The target is a DUF488 family protein from Archaea.

Target sequence: MGIIVWRIYEKPIPEGYRILVDGLWPRGIEKGNIDYWAKEFAPSAELRKWFSHDPDKWDIFIRMYREELEKKPNLKDFIEILRERLGNGEIIFLYASRERFFNNAVALKKIIEEIMLSH

Starting nanobody, numbered sequentially along the chain: QVQLVESGGGLVQAGGSLRLSCAASGYTSRINAMGWFRQAPGKEREGVAAMDVLVGSTLYADSVKGRFTISRDKGKNTVYLQMDSLKPEDTATYYCAADRVFVSLGDFDHWGQGTQVTVSS

In silico complex, binder last:
């Protein structure tokens, strides 16, 4: 059981606990498609705009995004929720971007998995 | 279906305090936001405070910031509104609300019946 990164506009969405990980609500999406909106844990608007899905910035983006997350006082609660849900099935990180590889959802999965392995 | 039950309303003198409680029951597994709204007679309903009940993040209306505190019992579907330094302008019916998604002090899907708070001068 693990974390699946999935574009919210690609149907059908896999079964699992559906977490929207974008900082903005995607157009045309109803609340019923989402189990939890993790808006607080999205990259800052400044970081997202600087990154602009540029592959040459990928490693720096991941490092900066992790730094933003580690400053959030509620990160521990978020990790605890993720651990609990992974015990019962799959987690689906949903994103809206057309960029399938160099996006915030892929980065978040990598960061979360690294954090969970170090504990 | 979700049911929300408020308690703790009453009459209090200006400068006093009250603590409201809201317990959620029924199908609560997809409740991720809970909050408090209020409506005075002849006025529009307004958001007061709301919380992401999974991670504890909070949001307050400017008019209550520093005086009101939303909190939760972790592991229970209960939120509280601690109201300190109460003013006559805080007189209203206070409603608990819940939603699947925490966006803002905006429209919520589920509502309680309300509890009256009256602040006398």
């Amino acid at each position: 059981m693990g974390i699946i990164v999935w574009r919210i506009y690609e149907k059908p969405i896999p079964e699992g606990y559906r977490i929207l990980v974008d900082g903005l609500w995607p157009r045309g999406i109803e609340k019923g498609n989402i189990d939890y909106w993790a808006k607080e844990f999205a990259p800052s608007a400044e970081l997202r705009k600087w990154f602009s899905h540029d592959p040459d910035k990928w490693d720096i983006f991941i490092r900066m995004y992790r730094e933003e997350l580690e400053k959030k006082p509620n990160l521990k609660d978020f990790i605890e929720i993720l651990r609990e849900r992974l015990g019962n099935g799959e987690i689906i990180f949903l994103y809206a971007s057309r960029e399938r590889f160099f996006n915030n959802a892929v980065a978040l999965k990598k960061i979360i998995e690294e954090i969970m392995l170090s504990h | 279906q979700v049911q929300l039950v408020e308690s703790g309303g009453g009459l209090v003198q200006a400068g006093g305090s009250l603590r409201l409680s809201c317990a959620a029951s029924g199908y609560t597994s997809r409740i991720n936001a809970m909050g408090w709204f209020r409506q005075a007679p002849g006025k529009e309903r307004e958001g007061v405070a709301a919380m992401d009940v999974l991670v504890g993040s909070t949001l307050y209306a400017d008019s209550v910031k520093g005086r009101f505190t939303i909190s939760r019992d972790k592991g229970k579907n209960t939120v509280y509104l601690q109201m300190d330094s109460l003013k006559p302008e805080d007189t209203a019916t206070y409603y608990c609300a819940a939603d699947r998604v925490f966006v803002s002090l905006g429209d919520f899907d589920h509502w309680g019946q309300g509890t009256q708070v009256t602040v006398s001068s």

All structures and outcomes here are model predictions, and none has been checked by experiment.

## Design 1: Gly56 and Ser57

Replacing Gly56 with Ser and Ser57 with Asp in the binder's CDR2 is predicted to weaken binding greatly. In the starting design, Gly56 only grazes target Asn74, while Ser57 hydrogen-bonds to target Glu40 and Asn74. The variant has no reliable pose. An aspartate beside Glu40 may be repelled, but the two replacements cannot be separated.

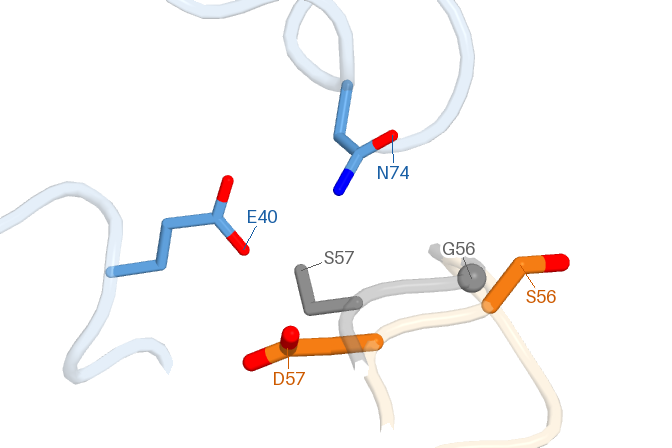
Gly56 to Ser and Ser57 to Asp, with old side chains gray, new ones orange, and target Glu40 and Asn74 blue. Dashes in these pictures mark polar contacts in a single prediction; only those that persist from model to model count as bonds in the text.

## Design 2: Val55 and Asp99

With Val55 to Ser in CDR2 and Asp99 to Glu in CDR3, the design is predicted to bind far worse. Val55 rests against target Phe41, Asn74, Asp77 and Phe78, and Asp99 forms a salt bridge with target Lys31. The model cannot place the variant confidently. Serine may be too small and polar for the phenylalanines, though the longer glutamate could also contribute.

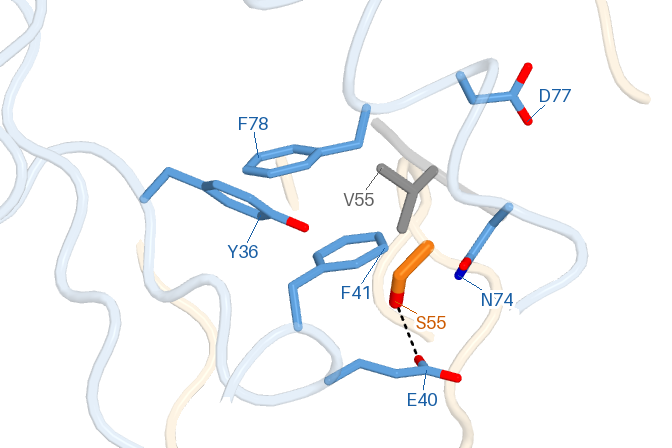
Val55 to Ser, shown with target Phe41, Asn74, Asp77 and Phe78.

## Design 3: Asn32 and Arg100

Asn32 to His in CDR1, together with Arg100 to Trp in CDR3, is expected to reduce affinity. Asn32 lies against target Tyr36 and hydrogen-bonds to the backbone of target Asp35. Arg100 pairs with that aspartate and hydrogen-bonds to the target backbone at Gly32 and Ile34. No dependable pose emerges, perhaps because of added bulk, the lost positive charge, or both.

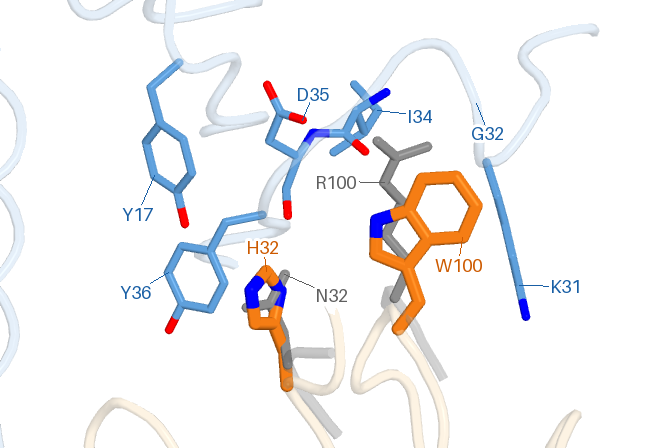
Asn32 to His and Arg100 to Trp near target Gly32, Ile34, Asp35 and Tyr36.

## Design 4: Asn32 and Val55

Combining Asn32 to Phe with Val55 to Gln gives a design far inferior by the score. Its placement is uncertain, so the new contacts are unknown. A large ring may crowd target Asp35 and Tyr36, and a polar amide may suit the target's phenylalanines less than valine does.

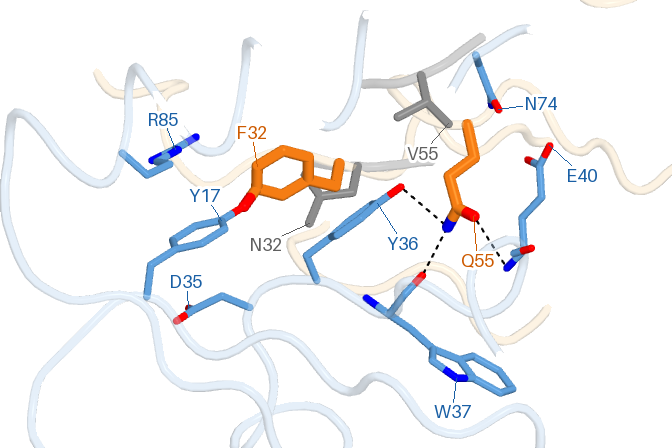
Asn32 to Phe and Val55 to Gln with target Asp35, Tyr36, Glu40 and Asn74.

## Design 5: Phe102

Phe102 to Leu in CDR3 leaves predicted binding about the same. Either side chain merely brushes target Trp37, which probably explains the tolerance. Nearby, binder Val101 trades target Trp37 for Ile34, and binder Val103 adds contact with target Trp25 and Lys31. The replacement is not kept.

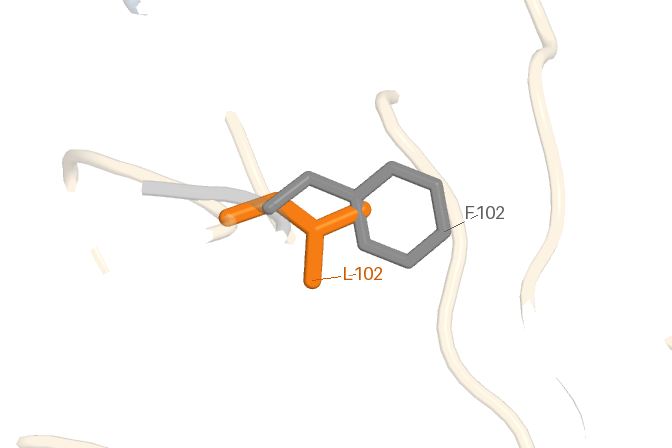
Phe102 to Leu, with no target residue near enough to draw.

## Design 6: Ser29

Changing Ser29 to Gln in CDR1 has little effect on expected affinity. Serine is only marginally in contact with target Arg85, and glutamine finds no lasting partner, so little seems to be at stake. Ser29 stays.

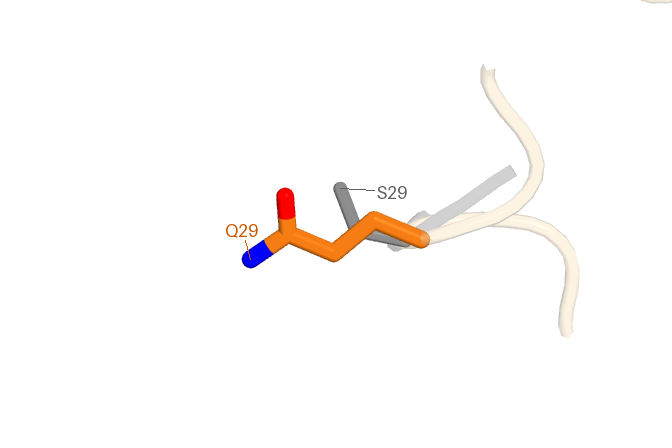
Ser29 to Gln, with no target residue within drawing range.

## Design 7: Asp109

Asp109 to Gly in CDR3 is roughly level with the current lead by the score. The salt bridge to target Lys31 disappears, and glycine makes no stable contact in its place. That bridge appears dispensable, possibly because binder Asp99 also pairs with Lys31. The starting design remains the lead.

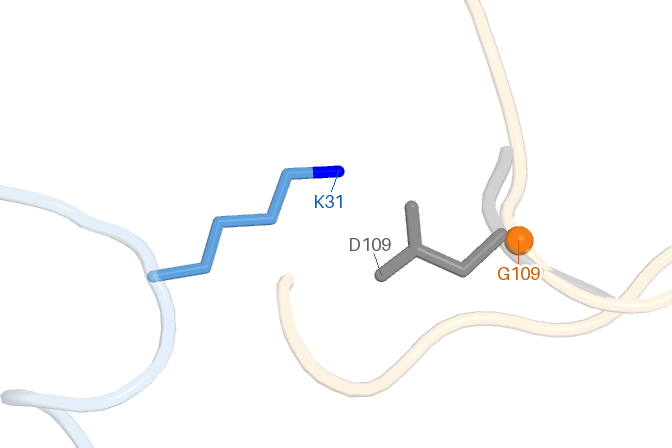
Asp109 to Gly beside target Lys31.

## Design 8: Ser57

On its own, Ser57 to Ala is predicted to weaken binding. Alanine lacks the hydroxyl that hydrogen-bonds to target Glu40 and Asn74, and the complex no longer has a trustworthy pose. Together with design 1, this suggests that the site favors a small, neutral hydrogen-bond donor.

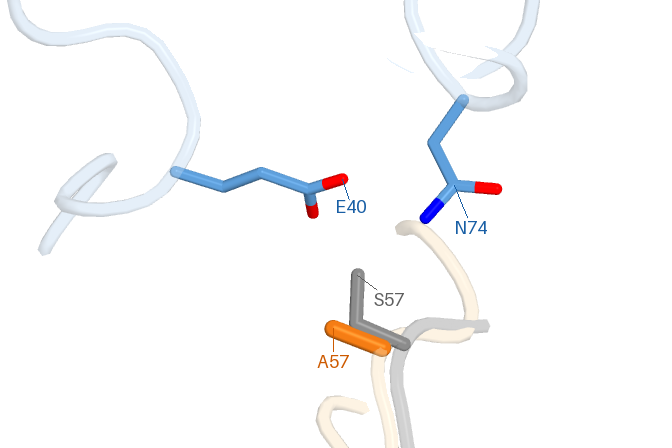
Ser57 to Ala beside target Glu40 and Asn74.

## Design 9: Arg100

With Arg100 replaced by Lys, the nanobody is predicted to bind better. Arginine's salt bridge to target Asp35 gives way to packing against it. The hydrogen bond to the target backbone at Ile34 persists, while the one at Gly32 moves to Lys31. A slimmer cation may fit this backbone more easily, although the contacts alone do not explain the gain. This design becomes the current lead.

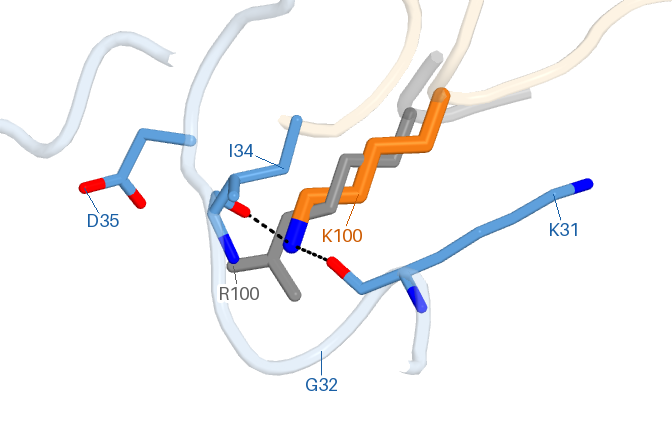
Arg100 to Lys with target Lys31, Gly32, Ile34 and Asp35.

## Design 10: Asn32

Asn32 to Phe, now made alone on the Lys100 lead, is expected to reduce affinity sharply. Asparagine's contacts with target Asp35 and Tyr36 give way to an unresolved pose. Phenylalanine is thus enough to cause a large loss, probably because space beside this target loop is tight.

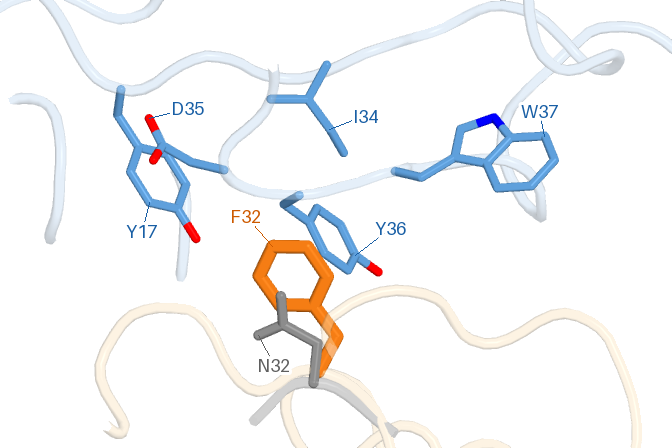
Asn32 to Phe near target Ile34, Asp35, Tyr36 and Trp37.

## Design 11: Asp52 and Leu54

The CDR2 pair Asp52 to Leu and Leu54 to Asn is predicted to bind much worse. In the current lead, Asp52 lies against target Tyr36 and hydrogen-bonds to it, while Leu54 touches target Tyr36 and Ile81. The variant cannot be positioned with confidence. Losing either the hydrogen bond or the nonpolar cover could be responsible.

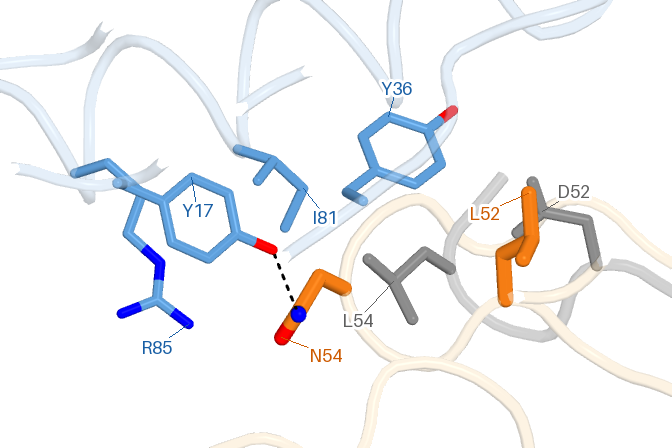
Asp52 to Leu and Leu54 to Asn with target Tyr36, Ile81 and Arg85.

## Design 12: Asn32

Asn32 to Ser is predicted to strengthen binding. Serine still meets target Tyr36 but gives up the hydrogen bond to the Asp35 backbone. Binder Lys100 gains a salt bridge to target Asp35 while losing its bond to the Ile34 backbone. The backbone of binder Ser29 now hydrogen-bonds to target Arg85, and binder Val103 reaches target Trp25. A smaller residue may let the loops settle better, consistent with the losses in designs carrying His or Phe here. Ser32 joins Lys100 in the current lead.

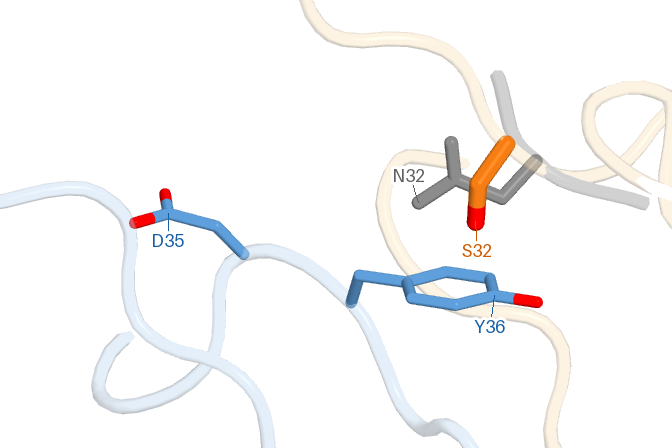
Asn32 to Ser beside target Asp35 and Tyr36.

## Design 13: Val55

Expected affinity barely moves when Val55 is changed to Ile. Isoleucine keeps valine's packing against target Phe41, Asn74, Asp77 and Phe78 and extends to Glu40, while binder Val101 picks up target Asp35. The site seems to accept either branched hydrophobic residue, with no benefit from the extra carbon. Val55 is retained.

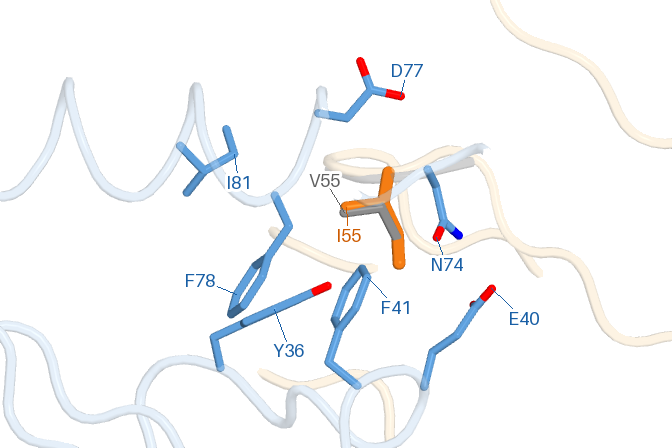
Val55 to Ile among target Glu40, Phe41, Asn74, Asp77 and Phe78.

## Design 14: Leu54 and Val103

Leu54 to Tyr in CDR2, with Val103 to Ile in CDR3, is superior by the score. Tyrosine preserves the packing on target Tyr36 and Ile81 and adds a hydrogen bond to target Arg85. Isoleucine touches target Trp25, Lys31 and Trp37, as valine does. Binder framework residue Arg72 gains a salt bridge to target Asp77, although binder Arg30 comes near the like-charged Arg85. The new hydrogen bond or fuller nonpolar packing could explain the gain, and neither replacement is isolated. Both enter the current lead.

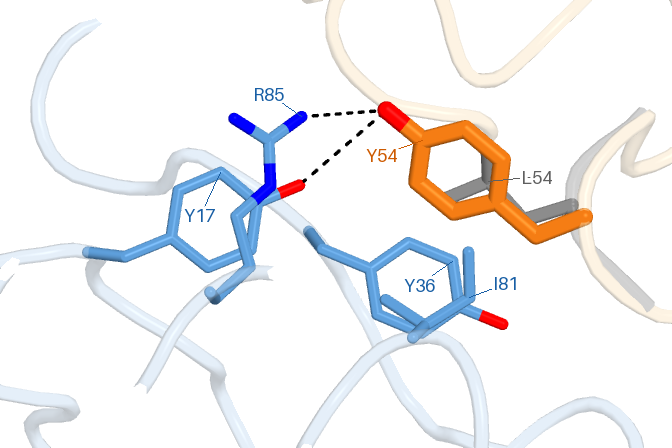
Leu54 to Tyr with target Tyr36, Ile81 and Arg85.

## Design 15: Arg30 and Tyr54

A large drop in affinity is expected from Arg30 to Thr in CDR1 together with Tyr54 to Thr. Thr30 has no steady partner, so the salt bridge to target Asp35 goes, along with the unfavorable approach to target Arg85. Thr54 still touches target Tyr36 and Ile81 but makes no hydrogen bond to Arg85.

Binder Ser29 and Val55 also lose their backbone hydrogen bonds to the target, binder Ser32 leaves Tyr36, and binder Asp52 approaches the like-charged target Glu40. Both loops appear to be disturbed, and the loss cannot be assigned to either replacement.

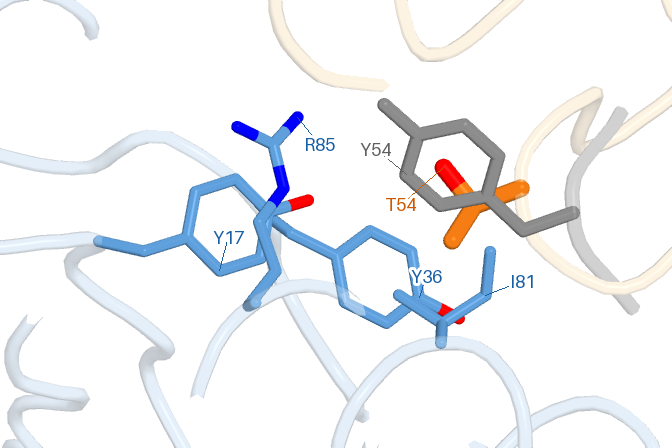
Tyr54 to Thr with target Tyr36, Ile81 and Arg85.

## Design 16: Ile103

Replacing Ile103 with Tyr is predicted to weaken binding substantially. Isoleucine contacts target Trp25, Lys31 and Trp37, whereas tyrosine retains only Trp37. Binder Arg30 moves away from target Arg85, but any relief does not compensate. The ring is probably too large for a spot that accommodates valine and isoleucine.

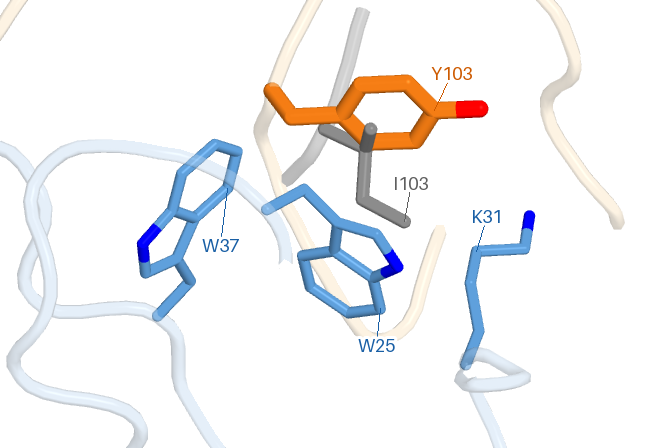
Ile103 to Tyr with target Trp25, Lys31 and Trp37.

## What the predictions favor

The best design overall is design 14, which carries Asn32 to Ser, Leu54 to Tyr, Arg100 to Lys and Val103 to Ile. It is predicted to bind far better than the starting nanobody, and its modelled interface is moderately confident.

Final sequence: QVQLVESGGGLVQAGGSLRLSCAASGYTSRISAMGWFRQAPGKEREGVAAMDVYVGSTLYADSVKGRFTISRDKGKNTVYLQMDSLKPEDTATYYCAADKVFISLGDFDHWGQGTQVTVSS

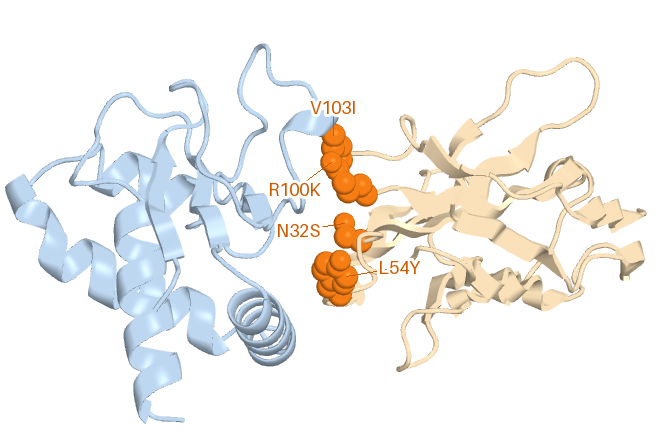
The whole final complex, with the target pale blue, the binder pale orange and side chains that differ from the start as orange spheres.

Around target Asp35 and Tyr36, the predictions favor a small residue at binder position 32 and lysine over arginine at 100. Binder Arg30, paired with Asp35, and Asp52, hydrogen-bonded to Tyr36, seem worth keeping, though neither is changed alone.

In CDR2, the favored residues are tyrosine at 54 to span target Tyr36, Ile81 and Arg85, valine or isoleucine at 55 against target Phe41 and Phe78, and serine at 57 for target Glu40. In CDR3, a branched aliphatic residue at 103 suits target Trp25 and Trp37, while binder Asp99 supplies a counter-charge for target Lys31. Binder positions 29, 102 and 109 tolerate the replacements tried.

The clearest things to avoid are large rings at binder positions 32 and 103 and loss of the hydroxyl at 57. Small polar residues at 54, polar residues at 55, an acid at 57 and tryptophan at 100 also look unfavorable, although that evidence comes only from paired replacements.